The binder covered a patch of Dred_0043, a nucleoid-associated protein from Desulforamulus reducens, made up of helical surface, a short loop and the C-terminal tail. It was a nanobody, numbered here sequentially along its chain. All structures and binding effects below are model predictions, so experiments might show something different.

Target sequence: MMGGNMNKMMKQVQKMQQDMAKMQEELGNRTVETTAGGGVVKVVASGKQEIISITIKPEAVDPDDVEMLQDLLITAVNDALRQSQEMVAKEMGKLTGGLNIPGLF

Starting nanobody: QVQLVESGGGLVQAGGSLRLSCAASGATFSLFGFTWFRQAPGKEREFVAAVMTVVGITTYLPSVKGRFTISRDNAKNTVYLQMSSLKPEDTAVYYCGGARGFLLKDPGSIDYWGQGTQVTVSS

Predicted complex (target, then binder):
């Protein structure tokens, strides 16, 4: 009787382990996109916390005001990294939410 | 298959800092995460910090949160534990662990262990 309940719990933990490993791989490749300056700067980041691309429209480039472009880039890059971290934490939390497994990450 | 070698331990005064390193080699792509544990004389191994290998999510023992930072350099295949504001109760042998499963806080679920590095914090 106790063995049957323990065996079922072990199957659930094994299933969750597979789902967590799969989810970690998927989220590492998933991307988020942020913009600044009404869309003139766009930054894409992955769940691995890596910047994948930066796109700058020509109208954002003013040789007499390089500091404005730098500020737009800083904003978009920081937002992309923050949103990437939030996306990963949220999705991983869905798999572990409500479970009280000893040693759970 | 996976080998872990810790370094960076030593003697430090209370309030000081140390950075521990864990050099990993072998089939580390198979690991879900890396973890740090510590063991004081006469006590059981205690979870300290963990990091997931792909997405980089970290978790900490509450008593070290804000003072310790776990990180990973994928290019060097090395896991770090940056320790600051050290206290005498942090004195222990620190072990790096690697796990294929997600129970990173359970020492019985850790698949690979390093040899340990001694950290001694004097008052």
């Amino acid at each position: 009787m106790m063995g049957g309940n323990m065996n079922k719990m072990m199957k659930q933990v094994q299933k969750m382990q597979q789902d967590m490993a799969k989810m970690q791989e998927e989220l590492g490749n998933r991307t988020v996109e942020t913009t600044a300056g009404g869309g003139v700067v766009k930054v894409v980041a992955s769940g691995k916390q890596e910047i994948i691309s930066i796109t700058i429209k020509p109208e954002a480039v003013d040789p007499d005001d390089v500091e404005m472009l730098q500020d737009l880039l800083i904003t978009a890059v920081n937002d992309a990294l923050r949103q990437s971290q939030e996306m990963v934490a949220k999705e991983m939390g869905k798999l572990t939410g409500g479970l009280n497994i000893p040693g759970l990450f | 298959q996976v080998q872990l070698v810790e370094s960076g331990g030593g003697l430090v005064q209370a309030g000081g800092s140390l950075r521990l390193s864990c050099a990993a080699s072998g089939a580390t792509f198979s690991l879900f995460g890396f973890t740090w544990f510590r063991q004081a004389p006469g006590k059981e191994r205690e979870f300290v910090a963990a990091v997931m290998t792909v997405v980089g999510i970290t978790t900490y023992l509450p008593s070290v949160k804000g003072r310790f930072t776990i990180s990973r350099d994928n290019a060097k295949n090395t896991v770090y534990l940056q320790m600051s504001s050290l206290k005498p109760e942090d004195t222990a042998v620190y072990y790096c662990g690697g796990a294929r499963g997600f129970l990173l806080k359970d020492p019985g679920s850790i698949d690979y262990w390093g040899q340990g590095t001694q950290v001694t914090v004097s008052s």

CDR1 and CDR2 lay mainly against the helices, while CDR3 reached from helix to tail, pairing with the tail's backbone. Each variant was made from and compared with the baseline, meaning the best design up to that point.

## Variant 1: F32E

Binder F32, in CDR1, rested against target M20 and A21. With F32E present, the binder's predicted hold tightened greatly, and this became the baseline.

E32 kept the A21 contact and hydrogen-bonded to target Q24. Binder F102 also gained contact with target A21 and a backbone hydrogen bond to Q17, while losing target M16 and L104. A polar group probably suited the neighborhood of the Q24 amide better than an aromatic ring did.

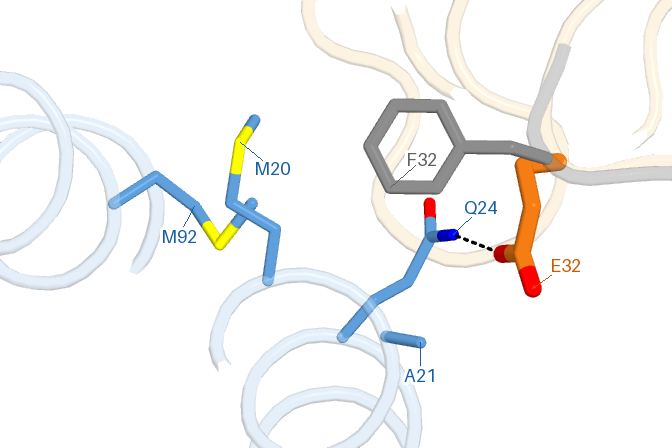
F32E with target M20, A21, Q24 and M92, showing the old side chain in gray, the new one in orange and target residues in blue. Here and below, any dashes link polar atoms that lie close in one sampled model; some don't hold up in repeat predictions, and the text doesn't count them.

## Variant 2: E32L

Next, leucine replaced binder E32, which touched target A21 and hydrogen-bonded to Q24. Predicted binding worsened, so E32 stayed.

L32 only grazed those residues, although binder F102 picked up contact with Q24. Leucine likely brought hydrophobic bulk to a polar spot without packing well enough to compensate.

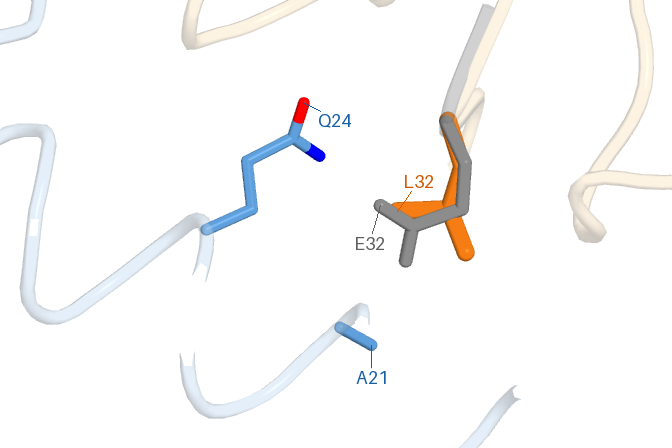
E32L beside target A21 and Q24.

## Variant 3: M52F

Binder M52, in CDR2, lay against target M92 and F105. The predicted effect of M52F was much weaker binding, and it was dropped.

No reliable binding pose emerged. Methionine can bend to fit between hydrophobic neighbors, and a rigid ring may have been unable to do so.

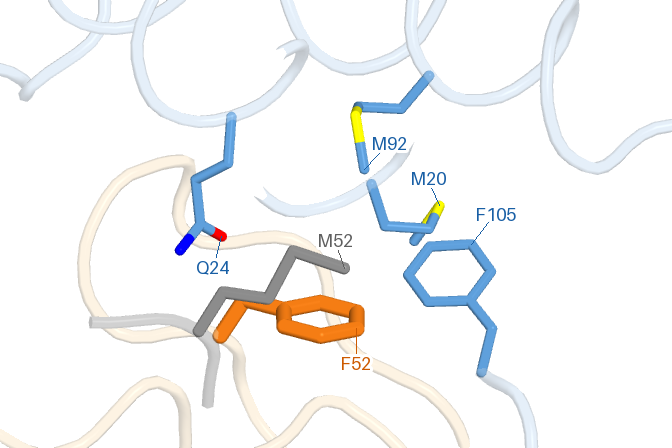
M52F with target M20, Q24, M92 and F105.

## Variant 4: G101L

Binder G101, in CDR3, made only glancing contact with target Q17. Introducing G101L lowered the predicted affinity, so glycine remained.

L101 packed against Q17, and binder R100 gained a backbone hydrogen bond to it. These added contacts don't explain the loss, though a bulky side chain may have strained the loop.

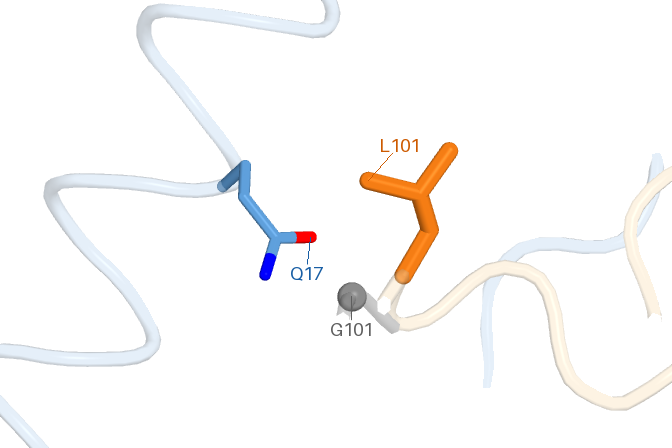
G101L next to target Q17.

## Variant 5: V54D

Binder V54, in CDR2, contacted target Q24 and K48 and made a backbone hydrogen bond to Q24. V54D sharply weakened modelled binding and was discarded.

The variant could not be placed with confidence. Aspartate near a lysine looks attractive, but valine probably contributed nonpolar packing that a water-loving carboxylate could not replace.

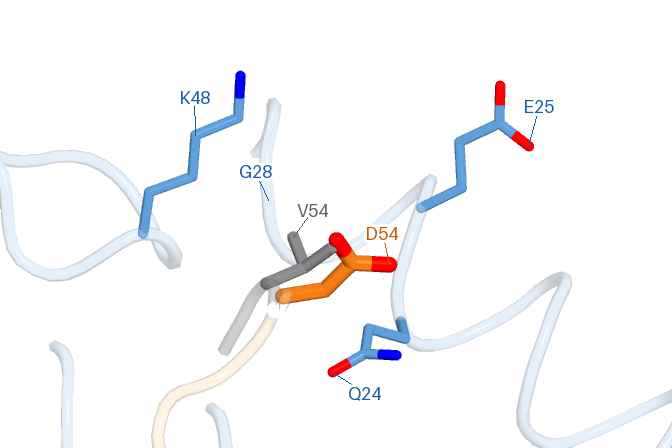
V54D overlaid on the baseline pose, with target Q24, E25, G28 and K48.

## Variant 6: D106W

Binder D106, in CDR3, just brushed target G103. With D106W in place, the binder's grip was expected to loosen greatly, so aspartate stayed.

The complex had no dependable geometry, and the faint original contact doesn't account for that. Tryptophan may have disturbed the adjacent stretch of CDR3 that paired with the tail.

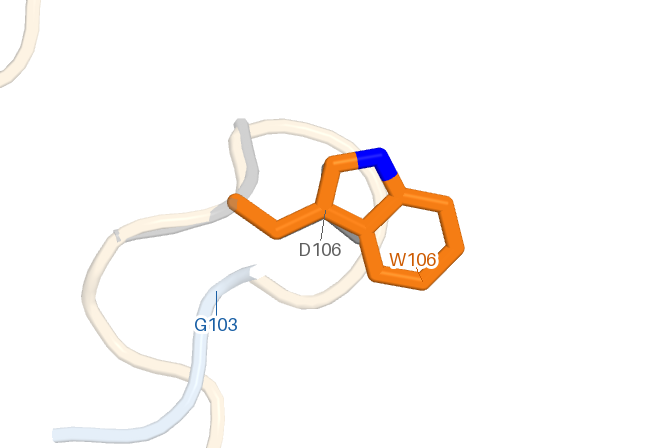
D106W overlaid on the baseline pose, near target G103.

## Variant 7: V55S

Binder V55, in CDR2, packed against target Q24 and V88, with a backbone hydrogen bond to Q24. For V55S, predicted binding was far worse, and valine was retained.

No convincing pose was found. Serine has the same backbone, so the likelier problem was losing hydrophobic bulk against V88.

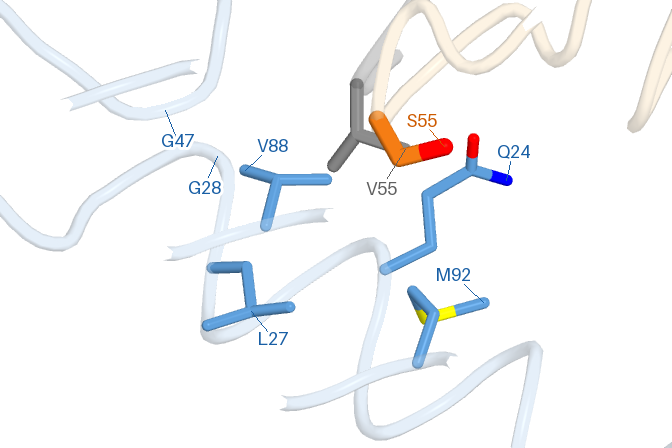
V55S overlaid on the baseline pose, with target Q24, L27, G28, G47, V88 and M92.

## Variant 8: E32S

This substitution shortened binder E32, the neighbor of target A21 and hydrogen-bond partner of Q24. The expected result was binding neither stronger nor weaker, and the baseline kept E32.

S32 hardly reached Q24. That suggests glutamate's charge and hydrogen bond were dispensable, and that much of its benefit came from removing a large hydrophobic group.

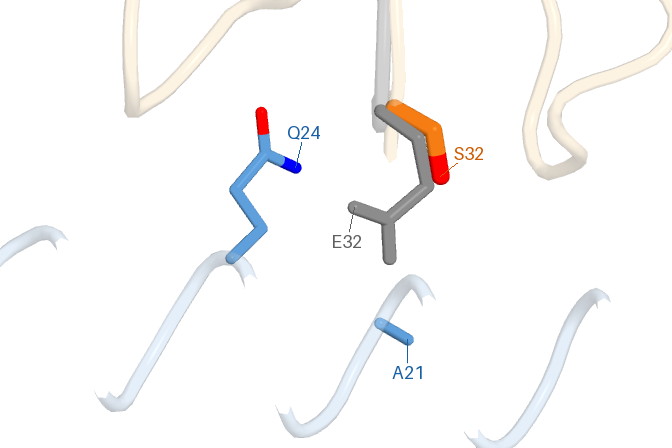
E32S beside target A21 and Q24.

## Variant 9: V51N

Binder V51, in CDR2, had only marginal contact with target F105. Introducing V51N cut the predicted affinity steeply, and it was not kept.

The binder's placement became uncertain, which so little contact doesn't explain. This position often faces a nanobody's core, so asparagine may have undermined the support for CDR2.

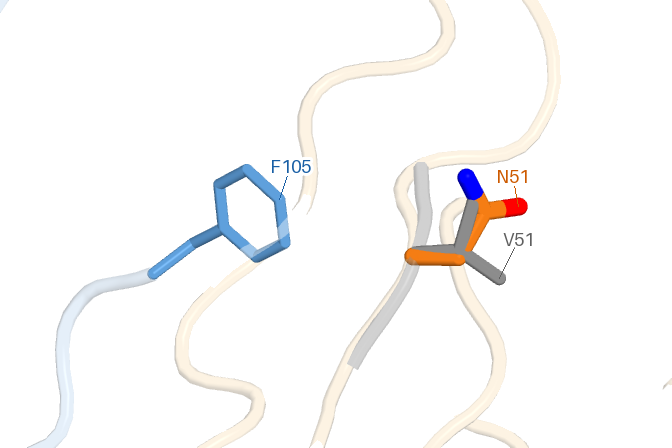
V51N overlaid on the baseline pose, near target F105.

## Variant 10: K105L

Binder K105, in CDR3, lay against target G103 and shared a backbone-to-backbone hydrogen bond with it. K105L greatly weakened computed binding, so lysine stayed.

There was no trustworthy pose to inspect. Leucine could in principle make the same backbone bond, which suggests the lysine side chain mattered too.

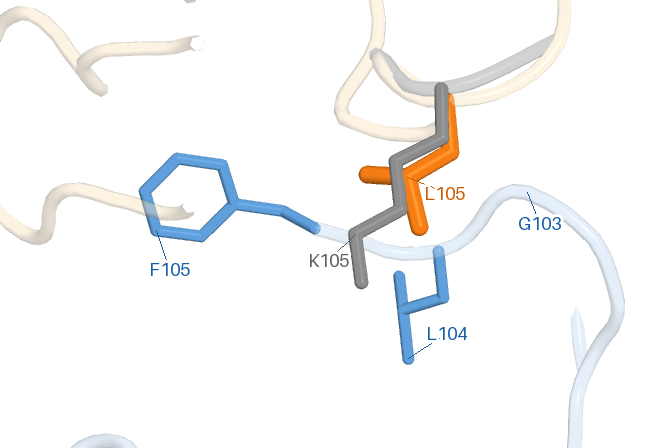
K105L overlaid on the baseline pose, with target G103, L104 and F105.

## Variant 11: K105T

Threonine then replaced binder K105 at the same backbone pairing with target G103. With K105T, the predicted hold became much looser, and the baseline stood.

This variant also lacked a credible pose. Polarity alone was apparently insufficient, and lysine's reach, flexibility or charge may have been needed.

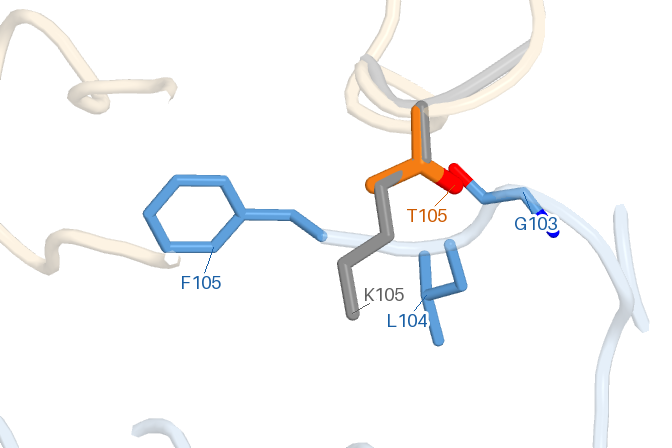
K105T overlaid on the baseline pose, with target G103, L104 and F105.

## Variant 12: F102W

Binder F102, in CDR3, packed against target Q17, M20 and A21. It also made backbone hydrogen bonds to target Q17 and F105, bridging helix and tail. Modelled binding was far worse with F102W, which was set aside.

No pose was well supported. The site may have fitted a phenyl ring closely enough that the larger indole disrupted the bridge.

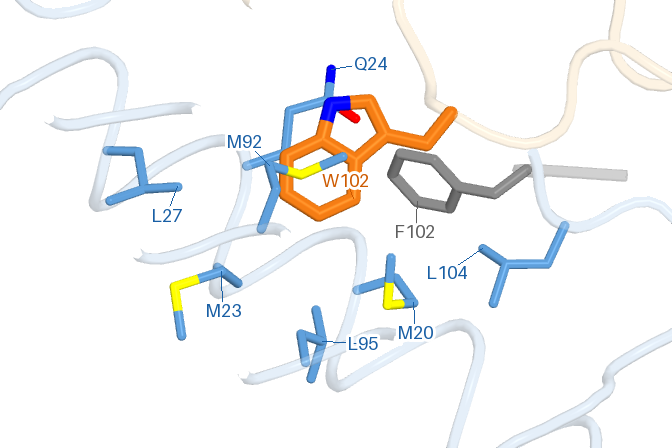
F102W with target M20, M23, Q24, L27, M92, L95 and L104.

## Variant 13: K105Y

Here tyrosine replaced binder K105, the backbone partner of target G103. The computed effect was much weaker binding, and lysine was again retained.

The prediction settled on no reliable arrangement. Aliphatic, small polar and aromatic replacements had all fared poorly, pointing to lysine's charge or flexibility, although the contacts don't show which.

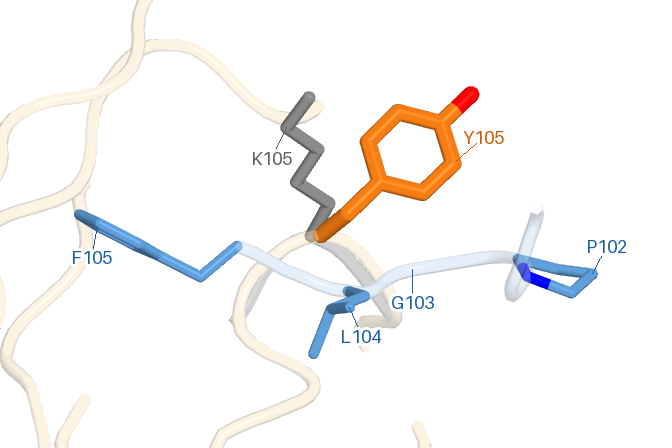
K105Y overlaid on the baseline pose, with target P102, G103, L104 and F105.

## Variant 14: V55L

This substitution lengthened binder V55, which touched target Q24 and V88 and hydrogen-bonded to Q24 through its backbone. Introducing V55L raised the predicted affinity, making F32E/V55L the baseline.

L55 kept both packing contacts and reached target L27. Binder I57 gained target A89, and binder F102 gained Q24. Backbone hydrogen bonds from binder positions 54 and 55 to Q24 disappeared, as did binder M52's contact with target M92. Fuller hydrophobic packing at L27 and V88 probably outweighed those losses.

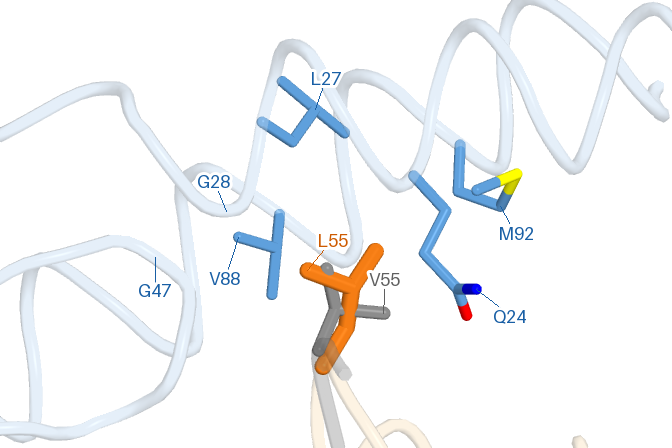
V55L with target Q24, L27, G28, G47, V88 and M92.

## Variant 15: G101S

Serine replaced binder G101, which skimmed target Q17. G101S left predicted binding about as it was, and was not carried forward.

S101 likewise made little contact with Q17. Taken with the leucine result, this suggests the position tolerated a small side chain but gained nothing from it.

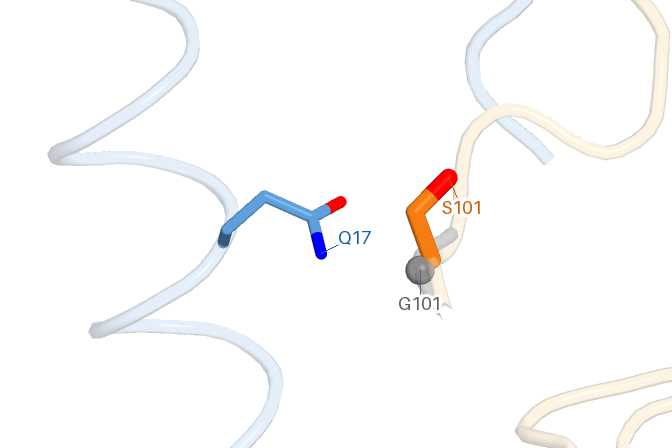
G101S next to target Q17.

## Variant 16: E32F

Binder E32, still hydrogen-bonded to target Q24, was returned to phenylalanine with L55 now present. With E32F, the expected hold loosened greatly, so glutamate stayed.

The pose became unreliable. This fitted the inference that position 32 disfavored hydrophobic bulk, and L55 did not appear to make up for it.

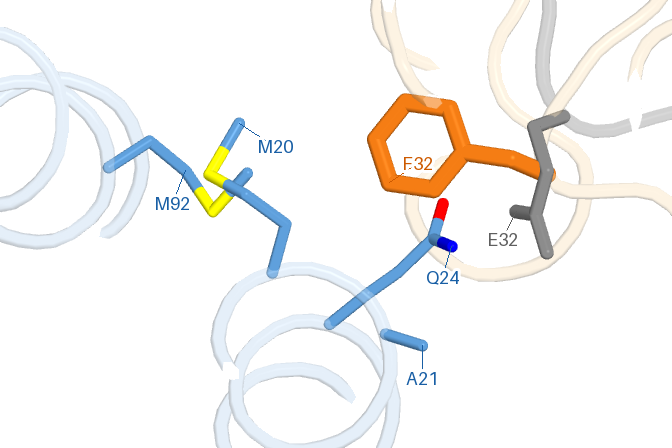
E32F with target M20, A21, Q24 and M92.

## Variant 17: L55I

Binder L55 sat against target Q24, L27 and V88. Predicted binding held roughly steady with L55I, and leucine remained in the baseline.

I55 kept those contacts and restored a backbone hydrogen bond to Q24. Binder E32 gained target A21 and a backbone hydrogen bond to Q24, and binder M52 regained target M92. These extras brought no clear benefit, so an aliphatic side chain reaching L27 was probably what counted.

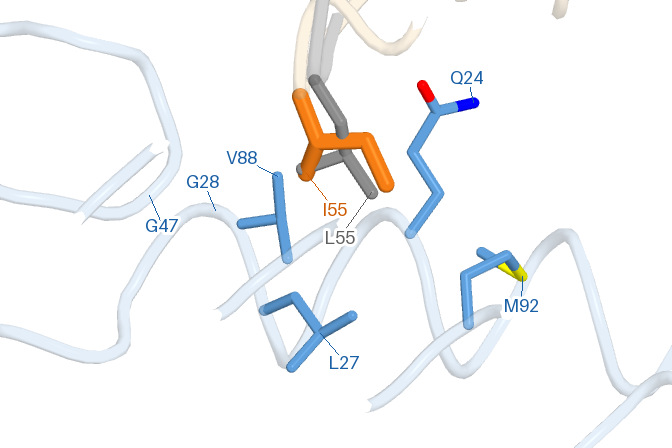
L55I with target Q24, L27, G28, G47, V88 and M92.

## Variant 18: F102T

Binder F102 now packed against target Q17, M20, A21 and Q24, and retained its backbone bonds to target Q17 and F105. The expected effect of F102T was far weaker binding, and it was discarded.

No confident placement was obtained. Threonine was presumably too small to cover this helical surface. Since tryptophan also fared badly, both size and shape seemed to matter.

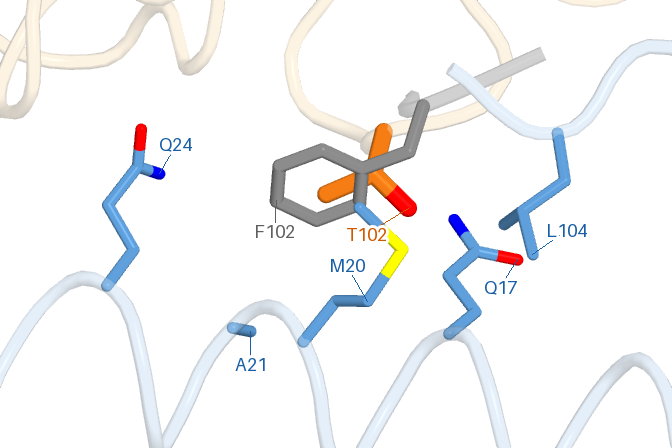
F102T with target Q17, M20, A21, Q24 and L104.

## Variant 19: L55R

Arginine replaced binder L55, which contacted target Q24, L27 and V88. Introducing L55R greatly lowered the computed affinity, so leucine stayed.

The variant had no well-defined pose. A long, charged side chain was probably a poor match for L27 and V88, consistent with the poor result for polar serine.

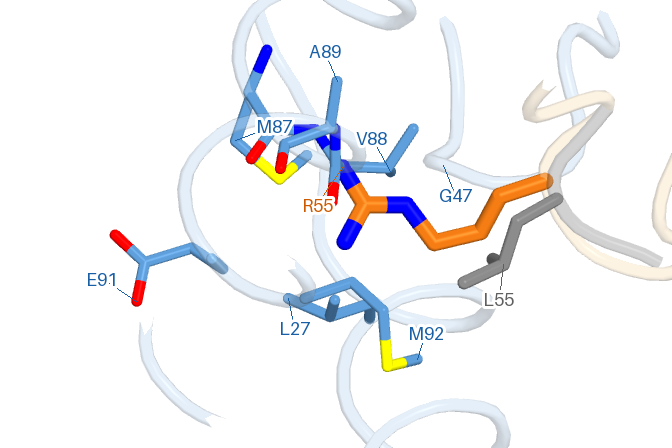
L55R overlaid on the baseline pose, with target L27, G47, M87, V88, A89, E91 and M92.

## The resulting design

The best design overall was F32E/V55L. It was predicted to bind far better than the starting nanobody, with moderate confidence in the modelled interface.

Final nanobody: QVQLVESGGGLVQAGGSLRLSCAASGATFSLEGFTWFRQAPGKEREFVAAVMTVLGITTYLPSVKGRFTISRDNAKNTVYLQMSSLKPEDTAVYYCGGARGFLLKDPGSIDYWGQGTQVTVSS

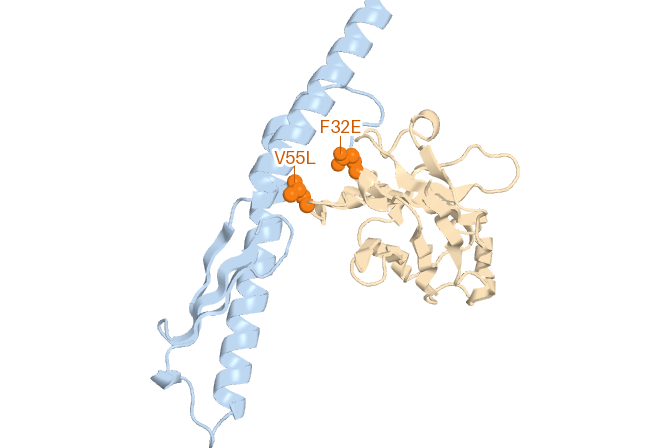
The whole final complex, with the target in pale blue, the binder in pale orange and the side chains that differ from the start as orange spheres.

## What this target wants

On the helices, the predictions favored a polar residue at binder position 32, glutamate or serine, beside target Q24. They favored leucine or isoleucine at binder position 55, against target L27 and V88, and phenylalanine at 102, across target Q17, M20, A21 and Q24. Position 101 did best small, as glycine or serine.

In CDR2, they favored keeping V51, flexible M52 against target F105, and nonpolar V54 against target Q24 and K48. Binder A50, I57 and T59 also packed around target F105, but were never varied. Along the tail, binder F102, L104 and K105 supplied backbone pairing, and the predictions favored retaining K105 and neighboring D106.

The things to avoid, according to these predictions, were hydrophobic bulk at binder positions 32, 101 and 106, a rigid ring at 52, polar or charged replacements at 51, 54 and 55, and a larger or smaller residue at 102. Extra contacts alone were no assurance of better predicted binding.